Mutating a nanobody against the nucleoside-triphosphatase THEP1

The target was THEP1 from Thermoplasma acidophilum: MIPLAIKIGITGPVGSIKSEALQKIIDMLKNDNLNVQGVLVSKVTNNGKLTGYTIEDIESKRKAQFCFDNFVSRVKIDKLGVDTKILEEILIPSLQKARETADVIVIDEIGKLENTTKKVHAEIEETLKCGKPLIVTLHKRSRNPVLQEIKSLEGVRVFDITPINKNILPFKVMHVLKGEE

The starting nanobody, numbered sequentially rather than by an antibody scheme, was: QVQLVESGGGLVQAGGSLRLSCAASGFTSRILVTGWYRQAPGKQRELVAAITTGGRTIYADFVKGRFTISRGNAKNTVYLQMNSLSVEDTAVYYCATMDLINRRGGNELYWGQGTQVTVSS

Structure prediction before any mutation:
């Protein structure tokens, strides 16, 4: 019998609340000696204005800015140009390794990444289907097909992070990933 | 569904102590986390402390060791011991629970009706 893996979607408002909750979950998993792998996307701002995005490999800590306000590209996130070479150089190997060796795979955030390149899209699809426990994050108002695909997967639980629940939702996520505490 | 009843609020002098109780009834086997929240007039409701069924605790930064959340034996009751109270602690205190069963992707908290804590100078 092939083990069923739990897939968790975390949606939330724009800003730091979702990132703080995700980091707490990652820390809790690591404190339980679980191997957490995957990618984190973070904003780059200047004087409160969005100027880019970075991507980080969770295991190796390799990190690069891949989205810029002054980069000409057909591929864009939030109207900012994506250097697809940088994105693919970090994301693809990170997810390939995560499918092989992770106890839990994290993609933060899947809604910004899935429609960048065909290679990235395919890699994310393979990771969604790989049978390992998975946490993905999305903006609450995402209407992309990946969110619909995630909701259709067997074993999926989607949680909405809010200012009220941000400190306690991580415990529910941990419970679902590992069973009852 | 879970029903929550808070008790133990009241008027207390600054520097004093109060013990709040939250008694849960109904489908209590589904409770994962019980928390105490508070809301002062004109402010947003904020977490004070929470405890999991496994005994793990969280405290807000403003607690600074003054409050202790604990679970009663077999009574489905959670306590908040509040020491060294100050005027800034004046608020309605609410018990809330989060359970395992939310299928719609939202995170439903079940709330009690609240108990007033008033700290006089």
């Amino acid at each position: 019998m092939i083990p069923l893996a739990i897939k968790i979607g975390i949606t939330g408002p724009v800003g730091s609340i979702k990132s703080e909750a995700l980091q707490k979950i990652i820390d809790m998993l690591k404190n339980d000696n679980l191997n957490v792998q995957g990618v984190l996307v973070s904003k780059v701002t200047n004087n409160g204005k969005l100027t880019g995005y970075t991507i980080e490999d969770i295991e190796s800590k390799r990190k690069a800015q891949f989205c810029f306000d002054n980069f000409v590209s057909r591929v864009k996130i939030d109207k900012l140009g994506v250097d697809t070479k940088i994105l693919e150089e970090i994301l693809i190997p990170s997810l390939q390794k995560a499918r092989e060796t992770a106890d839990v795979i994290v993609i933060d955030e899947i809604g910004k990444l899935e429609n960048t390149t065909k290679k990235v899209h395919a890699e994310i699809e393979e990771t969604l289907k790989c049978g390992k426990p998975l946490i993905v994050t999305l903006h609450k108002r995402s209407r992309n097909p990946v969110l619909q695909e995630i909701k259709s997967l067997e074993g999926v639980r989607v949680f909405d992070i809010t200012p009220i629940n941000k400190n306690i939702l991580p415990f529910k996520v941990m419970h679902v990933l590992k069973g009852e505490e | 569904q879970v029903q929550l009843v808070e008790s133990g609020g009241g008027l207390v002098q600054a520097g004093g102590s109060l013990r709040l109780s939250c008694a849960a009834s109904g489908f209590t086997s589904r409770i994962l986390v019980t928390g105490w929240y508070r809301q002062a007039p004109g402010k947003q409701r904020e977490l004070v402390a929470a405890i999991t069924t496994g005994g793990r605790t969280i405290y807000a930064d403003f607690v600074k060791g003054r409050f202790t959340i604990s679970r009663g034996n077999a009574k489905n009751t959670v306590y908040l011991q509040m020491n060294s109270l100050s005027v800034e602690d004046t608020a309605v205190y609410y018990c809330a629970t989060m359970d395992l069963i939310n299928r719609r992707g939202g995170n439903e908290l079940y709330w009690g009706q609240g108990t007033q804590v008033t700290v006089s100078s």

The site lay on a helical stretch of the target, from Ile164 to His175, and a nearby strand. The binder's framework covered target Ile164, CDR1 and CDR2 gathered around target Phe171, and CDR3 reached from the target's Lys172 and His175 to its strand at Val158 and Asp160. Every structure and effect on binding here was computationally predicted, not measured.

The first step put glutamate in place of binder Asp99 and arginine in place of Gly106, and it underperformed the starting baseline in silico. In CDR3, Glu99 kept the backbone hydrogen bond to target Lys172, but Gly105 lost its bond to target Val158. Arg106 also brought a positive charge toward that lysine, so either mutation could have contributed.

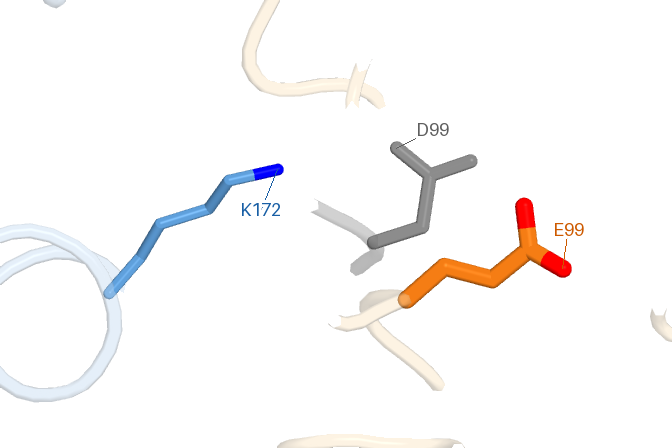
Glutamate in place of Asp99 beside target Lys172, with the old side chain gray, the new one orange and target residues blue. Only one of the repeated predictions is pictured each time, with dashes for its possible hydrogen bonds; only those that persist from model to model count as bonds in the text.

Next, the binder took leucine in place of Val33, lysine in place of Gly54, phenylalanine in place of Arg56 and tyrosine in place of Leu100. Predicted stability hardly changed, so the baseline stayed. Lys54 formed a salt bridge with target Glu180 and Tyr100 a hydrogen bond with target Glu181, but the pose shifted and framework Leu47 left target Asn167, perhaps cancelling those gains.

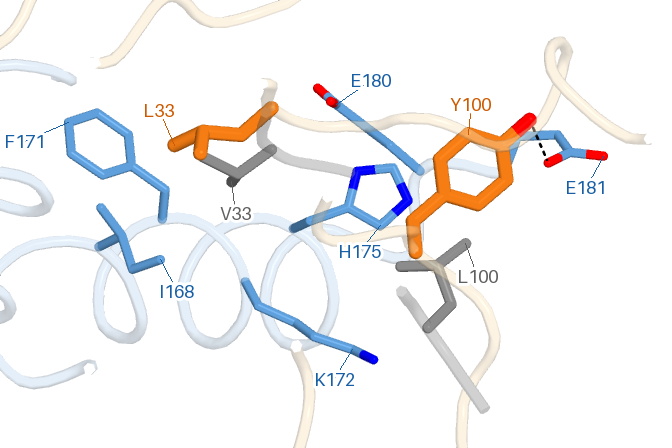
Tyrosine in place of Leu100 and leucine in place of Val33, with target Ile168, Phe171, His175 and Glu181.

Threonine in place of binder Gly54, asparagine in place of Gly105 and tyrosines in place of Asn107 and Leu109 were predicted to destabilize the complex severely. Gly105 and Asn107 had held CDR3 to the target strand through hydrogen bonds. Larger residues may not have fitted there, although the variant could not be placed reliably enough to tell.

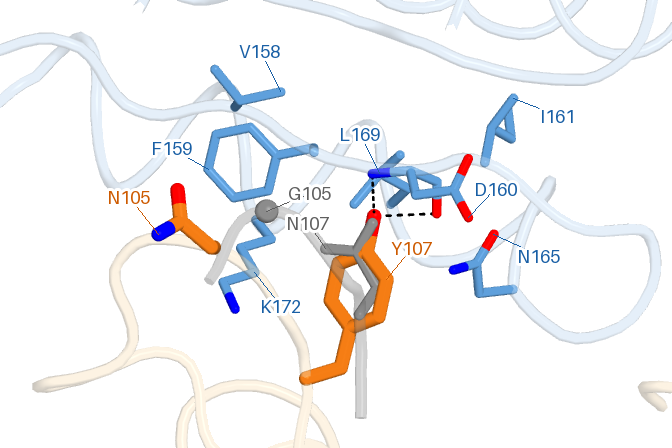
Tyrosine in place of Asn107 and asparagine in place of Gly105, with target Val158, Asp160 and Leu169.

Tyrosine in place of Leu32, a lone CDR1 mutation, underperformed in silico. It kept leucine's contacts with target Lys172 and His175 and added a hydrogen bond to the backbone of target Phe171. However, binder Met98 lost target Lys172 and binder Gly105 lost target Val158, suggesting that the ring was accommodated at CDR3's expense.

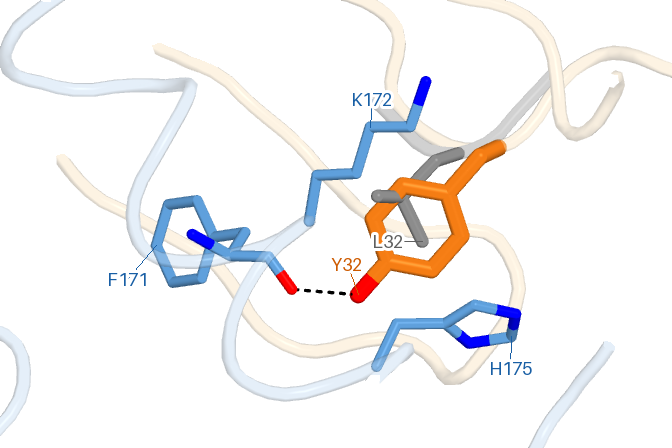
Tyrosine in place of Leu32, with target Phe171, Lys172 and His175.

The following step combined tryptophan in place of binder Leu32, methionine in place of Thr52 and isoleucines in place of Arg56 and Asn107. It ran level with the baseline in silico and was not kept. In a shifted pose, Trp32 had no steady partner and Ile107 lacked the hydrogen bond to target Asp160. New backbone bonds from CDR3 to target Lys172 and Glu180 may have compensated.

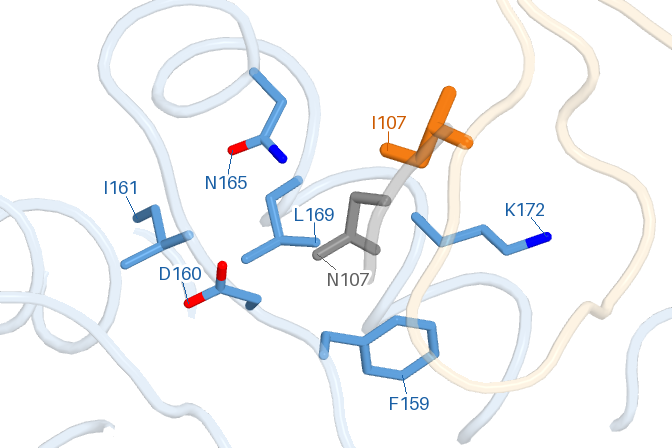
Isoleucine in place of Asn107, with target Asp160, Asn165 and Leu169.

With serine in place of binder Val33 and leucine in place of Asn107, the design underperformed badly in silico. Valine had offered a hydrophobic surface to target Ile168 and Phe171, and asparagine a polar group to the target strand. Both features were removed, but the resulting pose was too uncertain to apportion blame.

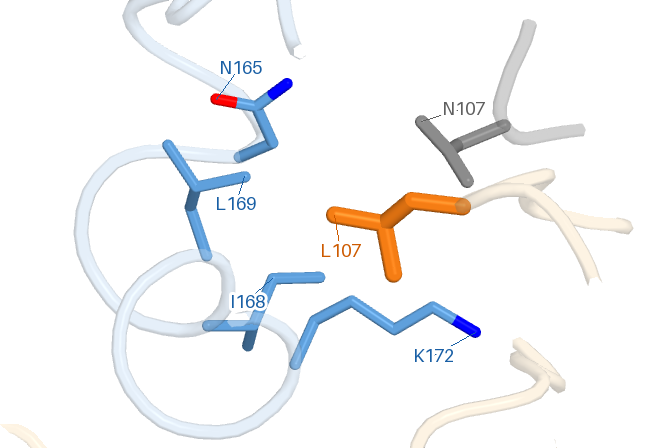
Leucine in place of Asn107, with target Ile168 and Leu169 and the old binder laid onto the new pose.

Aspartate in place of Ile101 and glutamate in place of Asn107, both in CDR3, were predicted to stabilize the complex, and this design became the baseline. Ile101 had only grazed target Lys172, whereas Asp101 made a backbone hydrogen bond to it. Glu107 preserved the bond to the backbone of target Asp160 and, being longer, also lay against target Phe159. Either mutation could have supplied the gain.

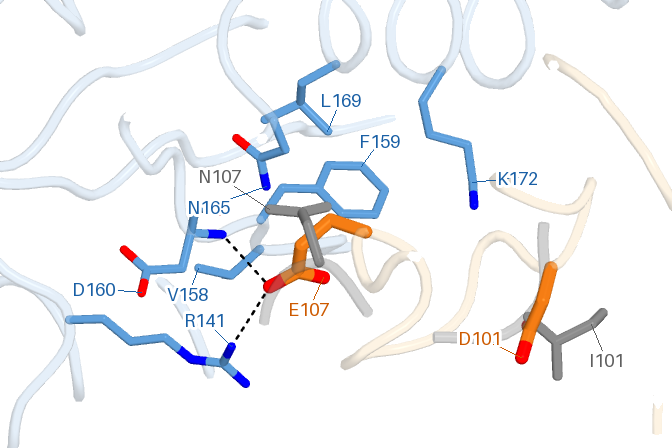
Glutamate in place of Asn107 and aspartate in place of Ile101, with target Phe159, Asp160 and Lys172.

Then came alanine in place of binder Thr52, serine in place of Arg56, glutamate in place of Asp99 and glycine in place of Arg104. Together they underperformed the new baseline in silico. The short Ser56 scarcely reached target Phe171, and binder Glu107 lost its strand hydrogen bond. These losses apparently outweighed a new salt bridge from binder Asp101 to target Arg157.

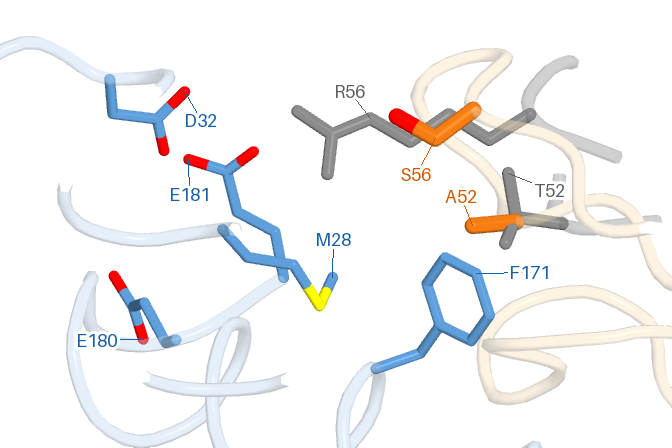
Serine in place of Arg56 and alanine in place of Thr52, with target Met28, Asp32 and Phe171.

For arginine in place of binder Glu107 and methionine in place of Leu109, the prediction was a large destabilization. Arg107 retained neither the contact with target Phe159 nor the bond to target Asp160, while Met109 met target Asn165 instead of Ile164. Losing strand and hydrophobic contacts together was a plausible cause.

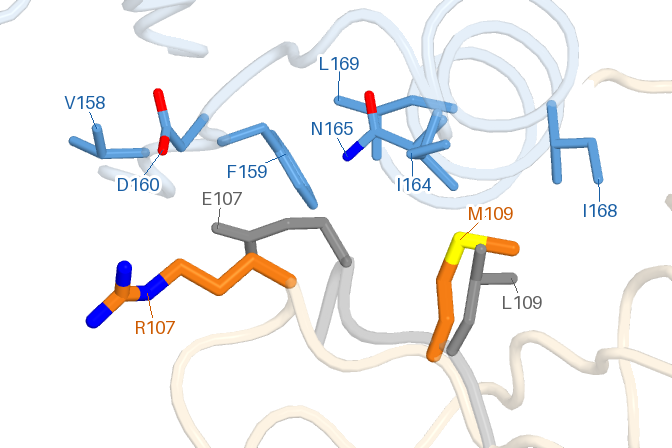
Arginine in place of Glu107 and methionine in place of Leu109, with target Phe159, Asp160, Ile164 and Asn165.

Another step placed asparagine in place of binder Leu32, tyrosine in place of Met98, valine in place of Asn102 and aspartate in place of Arg104. It underperformed by a wide margin in silico. Tyr98 kept methionine's partners, but Asn32 let go of target Lys172 and His175. The pose also moved, separating framework Tyr37 and Arg45 from target Ile164, which may have been costly.

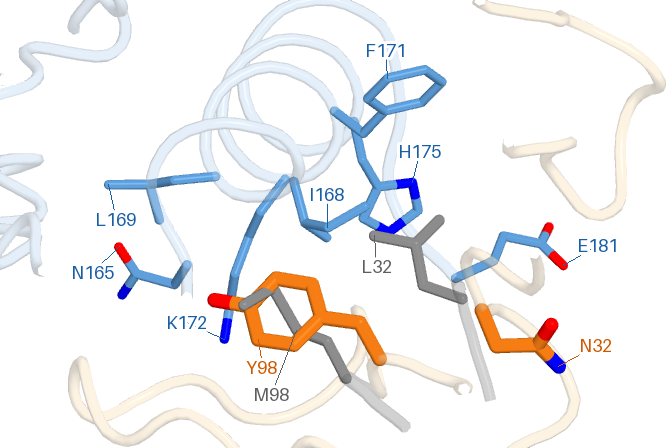
Tyrosine in place of Met98 and asparagine in place of Leu32, with target Ile168, Lys172 and His175.

Glutamine in place of Leu100, in CDR3, slightly outperformed the baseline in silico and was carried forward. Both side chains rested against target His175, so the contacts did not explain this small gain.

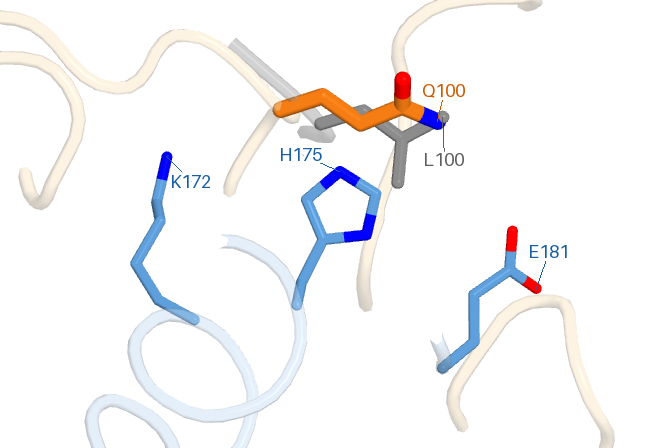
Glutamine in place of Leu100, with target Lys172, His175 and Glu181.

Glutamate in place of Ile58, in CDR2, left predicted stability about the same and was not adopted. It exchanged isoleucine's contacts with target Asn167 and Phe171 for a salt bridge to target Lys24. Binder Arg56 likewise left that ring and paired with target Asp32, so charge pairing seemed merely to offset lost packing.

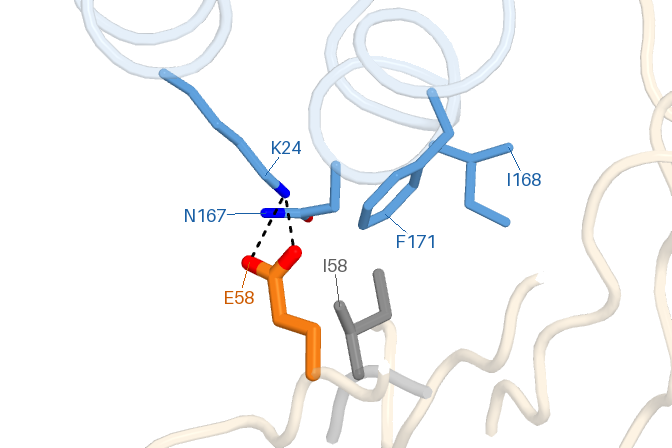
Glutamate in place of Ile58, with target Lys24, Asn167 and Phe171.

Glutamate in place of binder Ile58 was then combined with asparagine in place of Ile31, leucine in place of Gln100 and lysine in place of Glu108. The set was predicted to stabilize the complex and became the baseline. This time Glu58 and Arg56 formed their salt bridges while staying against target Phe171. Asn31 reached target His175, and the restored Leu100 lay against target Lys172 and His175, making backbone hydrogen bonds to both. Lys108 had no lasting target contact, and no single mutation could be credited.

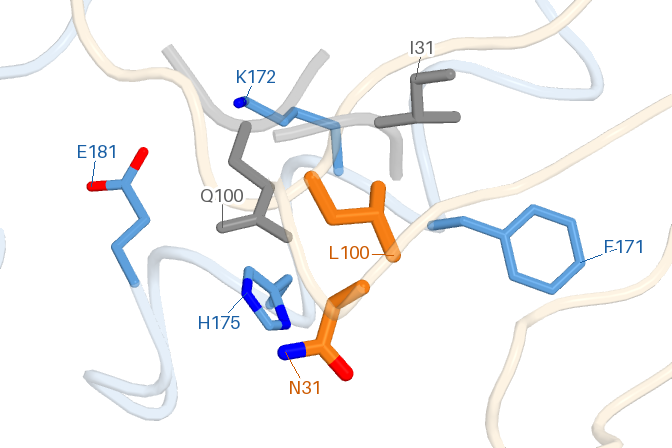
Leucine in place of Gln100 and asparagine in place of Ile31, with target Lys172 and His175.

Aspartate in place of binder Leu100 was predicted to destabilize the complex. It still touched target His175, but the backbone hydrogen bonds disappeared and its carboxylate sat near target Glu180. Repulsion could explain why this position tolerated neutral glutamine better than an acid.

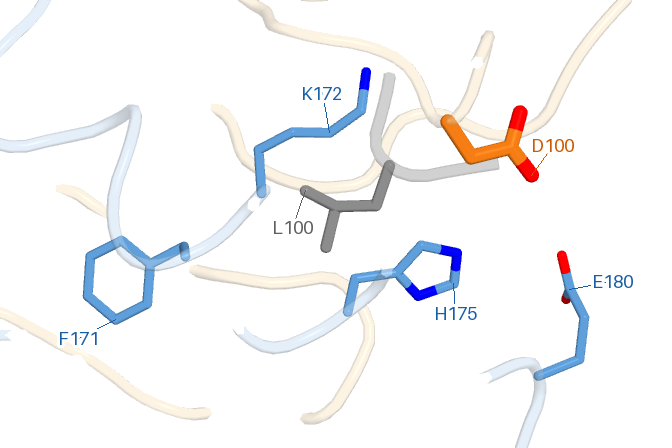
Aspartate in place of Leu100, with target Lys172, His175 and Glu180.

A design with glycine in place of binder Arg56 and tyrosine in place of Leu100 greatly underperformed in silico. Lacking a side chain, Gly56 could neither pair with target Asp32 nor cover Phe171. Tyr100 met target Arg157 instead of the helix, and the shifted pose cost framework contacts with target Ile164, suggesting disruption across the site.

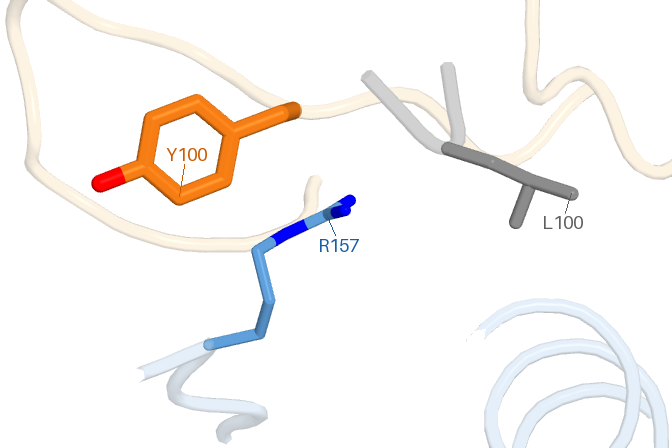
Tyrosine in place of Leu100, with target Arg157 and the old binder laid onto the new pose.

Isoleucine in place of Ala50, in CDR2, roughly matched the baseline in silico and was left out. Where alanine had only brushed target Phe171, isoleucine fitted against the target's Asn167, Ile168 and Phe171. In an apparently even trade, binder Arg56 lost its salt bridge and framework Tyr37 and Arg45 lost their packing against target Ile164.

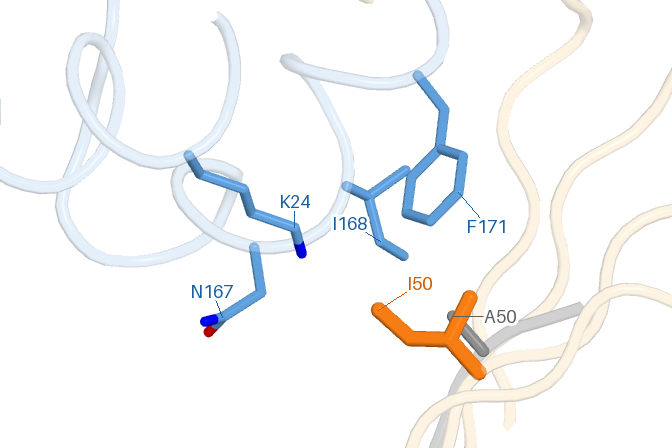
Isoleucine in place of Ala50, with target Asn167, Ile168 and Phe171.

The best design overall carried Asn31, Glu58, Asp101, Glu107 and Lys108. It far outperformed the start in silico and had a confidently predicted interface. Its sequence was: QVQLVESGGGLVQAGGSLRLSCAASGFTSRNLVTGWYRQAPGKQRELVAAITTGGRTEYADFVKGRFTISRGNAKNTVYLQMNSLSVEDTAVYYCATMDLDNRRGGEKLYWGQGTQVTVSS

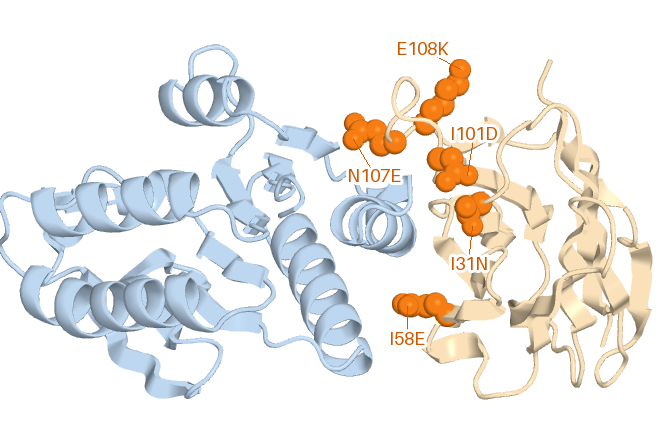
The final complex, with the target pale blue, the binder pale orange and side chains that differ from the start as orange spheres.

Taken together, the predictions favored a binder that covered the target's hydrophobic helical face. Framework Tyr37, Arg45 and Trp111 surrounded target Ile164, while the binder's nonpolar Val33, Met98 and Leu109 covered target Ile168, Leu169 and Phe171. Long charged side chains at binder positions 56 and 58 fared best when they paired with target Asp32 and Lys24 while still touching Phe171.

In CDR3, the predictions favored backbone hydrogen bonds to target Lys172, a neutral leucine or glutamine at position 100 against target His175, and, alongside Asp101, a glutamate at 107 bonded to the target strand. They disfavored an acid at binder position 100, tyrosine at 32, and combinations that cut Arg56 down to serine or glycine. Sets with a hydrophobic or positive residue at 107 broke even at best, and added contacts often brought no predicted benefit when established ones were lost.